# Designing a minibinder for ribosomal protein uL22

The target is large ribosomal subunit protein uL22 from Microcystis aeruginosa.

Target sequence: MTIDTSNEVKAIARYIRMSPLKVRRVLDQIRGRSYREALIILEFMPYRACDPILKVLRSAVANAEHNEGLDPATLVVSQAFADGGPTLKRFRPRAQGRAYQIRKPTCHITVAVAPSNKD

Starting binder: ESVAERYRRRYRRNRRWLRRNAGRDYREGEDDPNSPAHNVAVLRRLMRRYGDELEELAGELSEDTLERLMRMMDIAEAQ

The predicted pose of the binder on its target:
């Protein structure tokens, strides 16, 4: 299988309110898979992260089809990764003690697709 | 017999099983990947979305994905 990265098309979802570690577990399962196989994998995995990943994957494929005229049946997931985003922090004041933080992680999900040559 | 041929045979068996059991309600254990309820729910959704295409895709899916699907079918039928 040969992936043509000169025709790589990507999509990004930013500020997803999930840990990048949990998202990466799902992304690892679809990296290198065809678009059709990635769809099937995302349907049977029982993780919350599958929903935003599926949306980003569909966006990348729609961009490839609409903008570059690529056939979705030839597309493979050439990149799939998550970057850590801003951590939402709040301080709760206390009368005579230390303030404490509430942390809510975010991430940015990138999925790229490219046409493949099966031989 | 290839993995793809085993998958097609299992798929046809499972399709018949799902039809015979269409009226059964599987609600418990939906989030447990080893429960019959989870596997029935997923297989029903896949059949609804892809239908006979799932049988035709056997040549396009990796062997580990085909084996995962067959395992789901076995768990669903293991009432």

All structures and binding effects here come from computation, not measurement.

## Trial 1: R45Y

Does R45Y push the binder's affinity up or down?

Prediction: Down, sharply. Binder R45 forms a salt bridge with target E43 and a hydrogen bond to its backbone. With tyrosine, no reliable complex emerges, perhaps because a neutral ring cannot replace that charge pairing. The starting design remains the reference, the best so far.

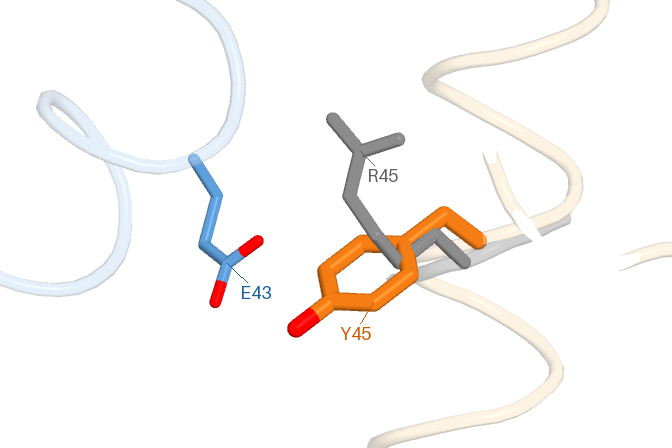
R45Y overlaid on the earlier pose near target E43, with the old side chain gray, the new one orange and target residues blue. The close-ups each come from a single predicted structure, whose polar contacts are dashed; only those that persist from model to model count as bonds in the text.

## Trial 2: R45K/S62H/L69G

Does R45K/S62H/L69G raise, lower or preserve binding?

Prediction: Lowers it. In the reference, R45 pairs with target E43, S62 hydrogen-bonds to target R33 and E37, and L69 rests against target I40 and F44. The variant cannot be placed with confidence, and no single substitution can be blamed.

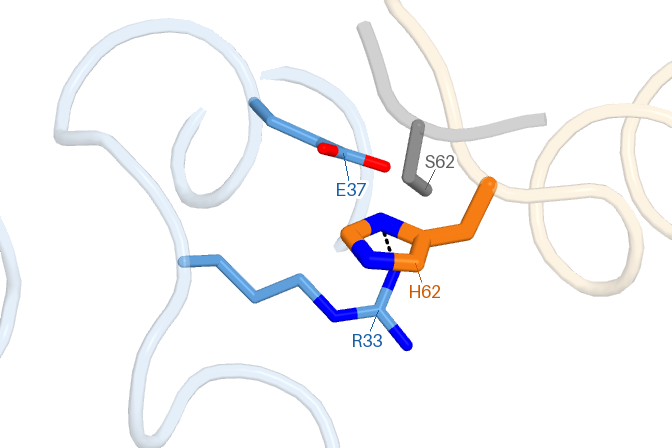
S62H beside target R33 and E37.

## Trial 3: V42M

Would V42M hurt the binder's grip on the target?

Prediction: Yes, it would weaken binding. V42, on binder helix 2, sits against target F44. The longer methionine may crowd that ring, though the variant's placement is too uncertain to tell.

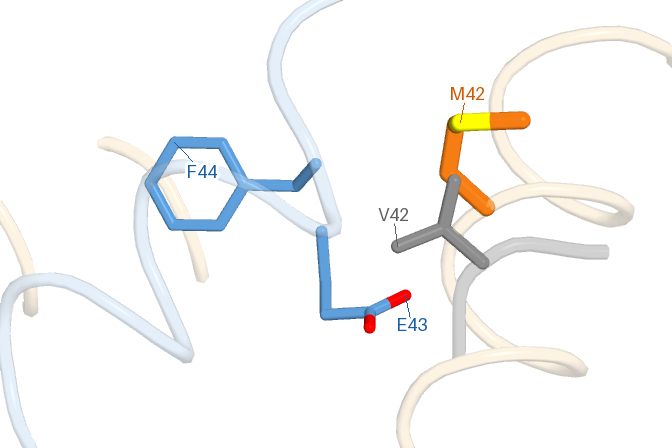
V42M near target E43 and F44.

## Trial 4: V42T

Which way does V42T move affinity?

Prediction: Down. Threonine is about valine's size but would offer a hydroxyl to target F44. Added polarity may suit that nonpolar neighbor poorly, although again there is no dependable structure to inspect.

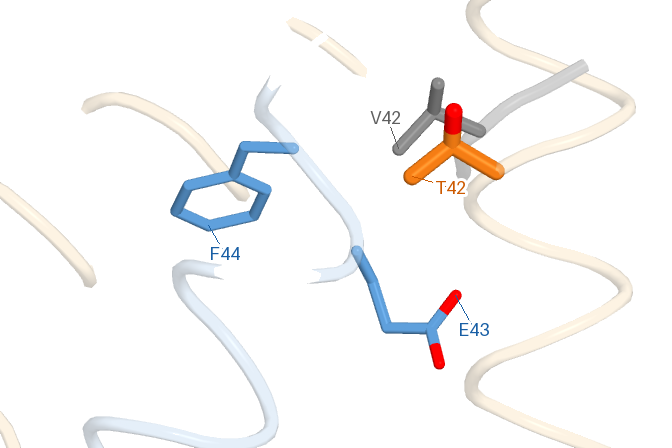
V42T near target E43 and F44.

## Trial 5: H38Y/V42A/Y50F

Is binding raised, lowered or preserved by H38Y/V42A/Y50F?

Prediction: Raised greatly, and this becomes the reference. Where H38 only grazes target F44 and P46, Y38 settles against P46. A42 gives up valine's contact with target F44 and just brushes E43. F50 keeps tyrosine's contact with target I40 and adds L39.

Aromatic rings pack well on proline, and phenylalanine plausibly suits a hydrophobic patch, but this trial cannot divide the credit.

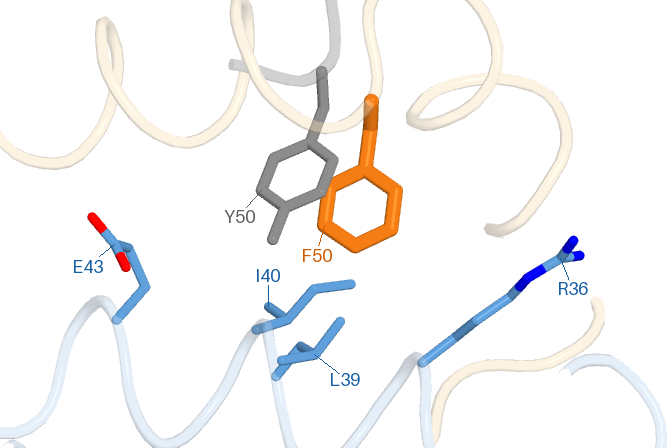
Y50F among target R36, L39, I40 and E43.

## Trial 6: D64W

Would D64W loosen the binder's hold?

Prediction: No, it would improve it, and W64 joins the reference. On binder helix 4, D64 forms a salt bridge with target R33 but lies near the like-charged E37. Tryptophan instead covers target Q29, I41 and F44, probably burying more surface while removing the repulsion.

Elsewhere, binder R49 and L57 gain contacts with target L39 and R36, respectively, while binder L69 loses touch with F44.

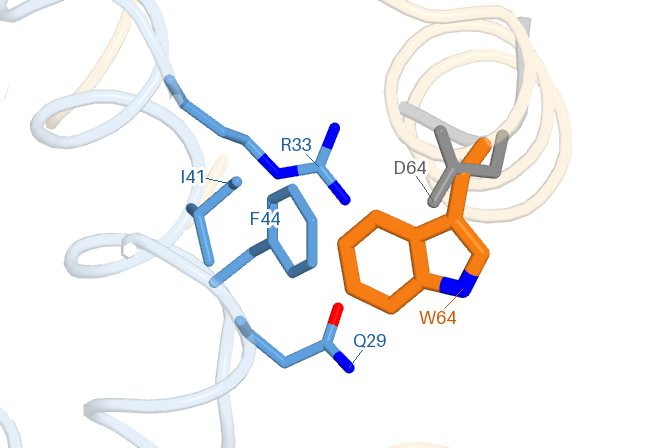
D64W with target Q29, R33, I41 and F44.

## Trial 7: L61Y

Does L61Y send affinity up or down?

Prediction: Down. Either side chain at this binder loop position meets target E37 and I40, but the new contacts of R49 and L57 with target L39 and R36 disappear. The bulkier ring may nudge the neighboring helices.

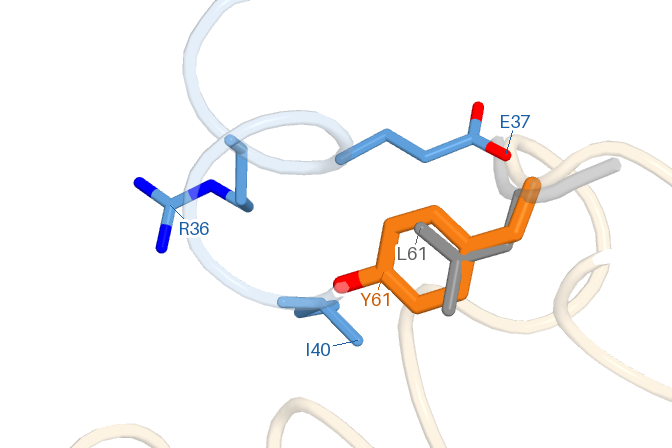
L61Y beside target R36, E37 and I40.

## Trial 8: R49K

Does R49K strengthen, weaken or preserve binding?

Prediction: Strengthens it, so K49 is carried forward. Both side chains reach from helix 2 to form a salt bridge with target E43, and both lie near the positive target R58. Lysine trades packing against target L39 for packing against E43, suggesting that the shorter side chain fits its partner better.

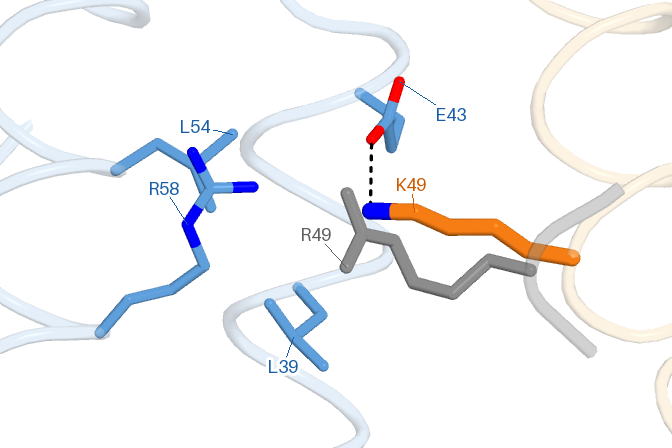
R49K with target L39, E43, L54 and R58.

## Trial 9: A42G

Would A42G hurt the binder's grip?

Prediction: Yes, severely. In the current reference, A42 touches target F44, whereas glycine makes no lasting contact. Removing the methyl group probably leaves a gap, and glycine may also destabilize helix 2.

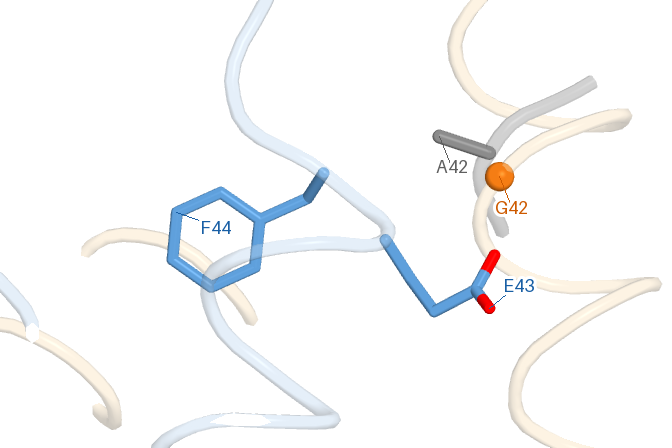
A42G near target E43 and F44.

## Trial 10: A42V

Does affinity rise or fall with A42V?

Prediction: Neither, it seems, and the reference keeps A42. Valine retains the contact with target F44 and adds one with E43. Since restoring it changes little, the gain in trial 5 likely owes more to H38Y, Y50F or both.

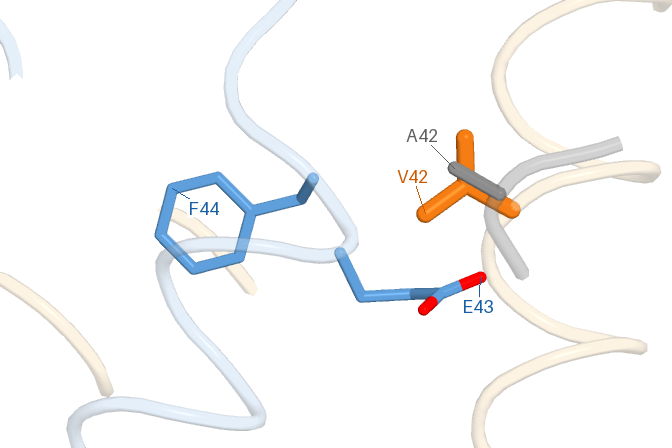
A42V near target E43 and F44.

## Trial 11: W64E

Does W64E raise, lower or preserve binding?

Prediction: Lowers it. Glutamate restores the salt bridge to target R33 but surrenders tryptophan's packing against Q29, I41 and F44. Binder A42 also loses its F44 contact. Together with trial 6, this suggests that broad packing is worth more here than a charge pair.

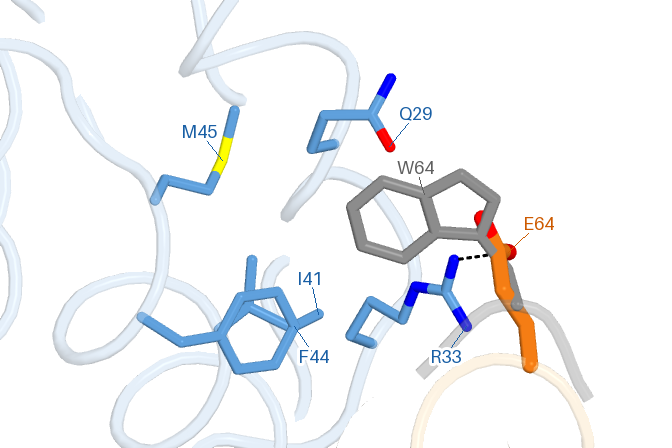
W64E with target Q29, R33, I41, F44 and M45.

## Trial 12: N34W/L61N/W64V

Would N34W/L61N/W64V weaken the binder's hold?

Prediction: Yes, greatly. In the reference, loop residue N34 has no steady partner, L61 meets target E37 and I40, and W64 covers target Q29, I41 and F44. The variant yields no trustworthy complex. Lost hydrophobic packing at 61 and 64 is a plausible cause, but the three effects cannot be separated.

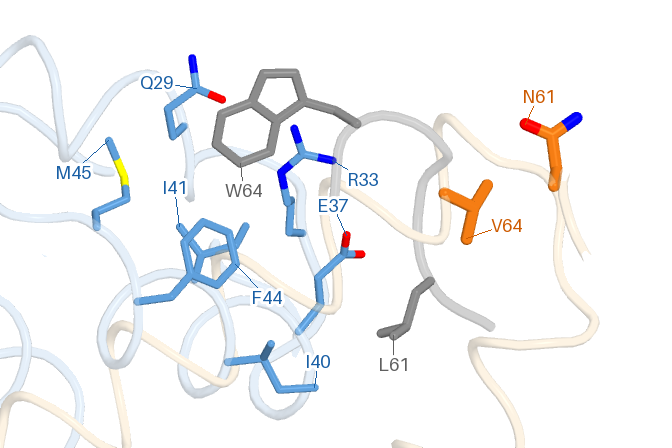
W64V and L61N overlaid on the earlier pose, near target residues including Q29, E37, I40, I41 and F44.

## Trial 13: L54I

Does L54I push affinity up or down?

Prediction: Down. Leucine and isoleucine both reach target I40 from binder helix 3, so the contacts do not explain the loss. Isoleucine branches closer to the backbone, which may suit the helix less well.

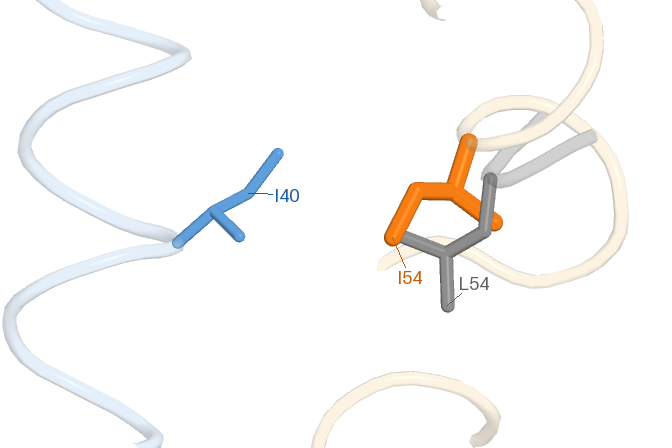
L54I beside target I40.

## Trial 14: L46H

Is binding raised, lowered or preserved by L46H?

Prediction: Lowered sharply. L46, on binder helix 2, lies against target I40 and E43. With histidine, no convincing bound arrangement appears. A polar ring is probably a poor replacement for leucine beside the nonpolar I40.

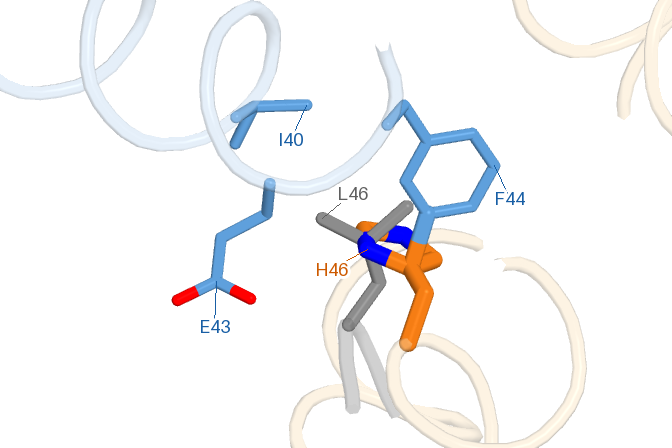
L46H near target I40, E43 and F44.

## Trial 15: L69F

Would L69F hurt the binder's grip?

Prediction: Yes, badly. In the current reference, L69 on helix 4 touches both target I40 and F44, while phenylalanine keeps only I40. The larger, rigid ring may not fit between them, however hydrophobic it is.

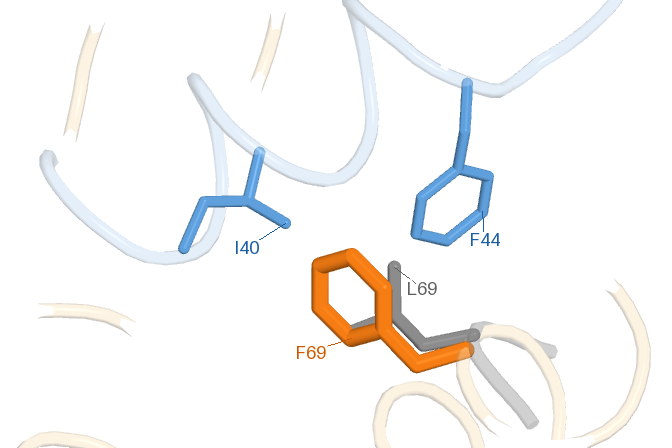
L69F beside target I40 and F44.

## Trial 16: P33D

Which way does P33D shift affinity?

Prediction: Down. Binder P33 rests on target P46, whereas aspartate finds no steady partner. Binder E30 gains salt bridges to target K22 and R48, but these apparently do not make up for the proline's packing, or perhaps its stiffening of the loop.

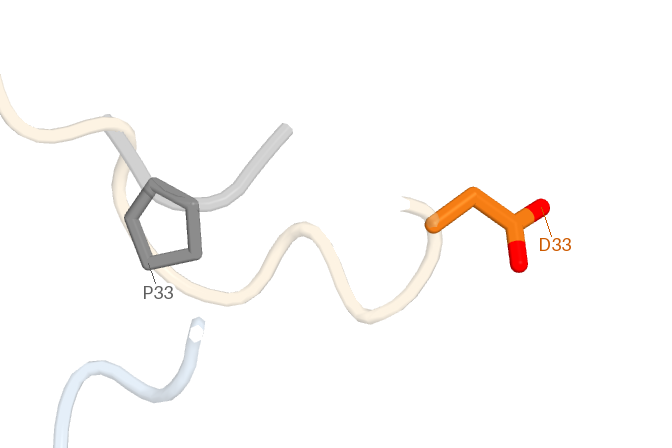
P33D with the old binder overlaid on the new pose and no target residue close enough to draw.

## Trial 17: R45N/E60S/L61F

Does R45N/E60S/L61F strengthen, weaken or preserve binding?

Prediction: Weakens it. N45 hydrogen-bonds to target E43 but lacks arginine's salt bridge. S60 loses the salt bridge to target R36 and only skims E37. F61 keeps leucine's contacts with target E37 and I40, while binder A42 parts from target F44. The two missing charge pairs may be responsible, though none of these substitutions is tested alone.

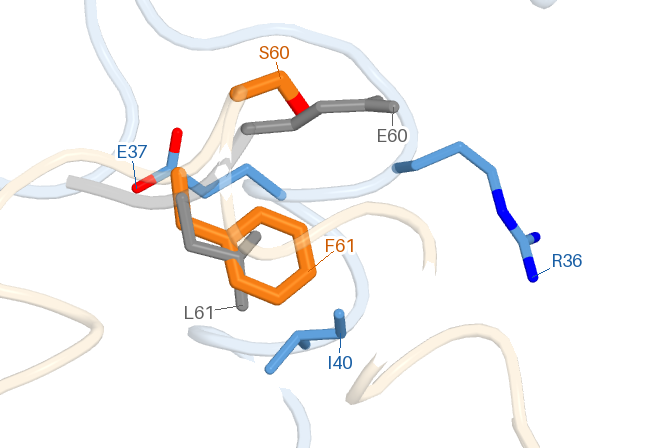
L61F and E60S near target R36, E37 and I40.

## What this target wants from a binder

The best design is the reference from trial 8, H38Y/V42A/R49K/Y50F/D64W, which is predicted to bind far better than the start.

Final binder: ESVAERYRRRYRRNRRWLRRNAGRDYREGEDDPNSPAYNVAALRRLMRKFGDELEELAGELSEWTLERLMRMMDIAEAQ

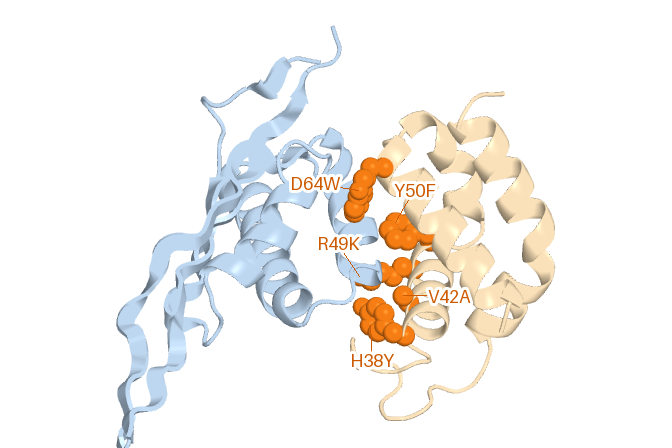
The final complex, with the target pale blue, the binder pale orange and side chains changed from the start as orange spheres.

The predictions favor close hydrophobic packing around target I40 and F44. Binder L46, F50, L54 and L61 surround I40, while A42, W64, R68 and M72 meet F44, and L69 spans both. Position 64 does better with tryptophan than with either acidic residue, and position 42 suits a small nonpolar side chain, alanine or valine. Binder P33 and Y38 cover target P46, with Y38 also hydrogen-bonding to the backbone of target M45.

Around this core, the favored design supplies polar partners. The positive R45 and K49 pair with target E43, the negative E53 and E60 pair with target R36, and S62 and T65 hydrogen-bond to target E37.

The predictions argue against tyrosine at binder position 45 or 61, histidine at 46, phenylalanine at 69, aspartate at 33, and glycine, threonine or methionine at 42. Even isoleucine for leucine at 54 lowers predicted binding, so shape appears to matter alongside hydrophobicity.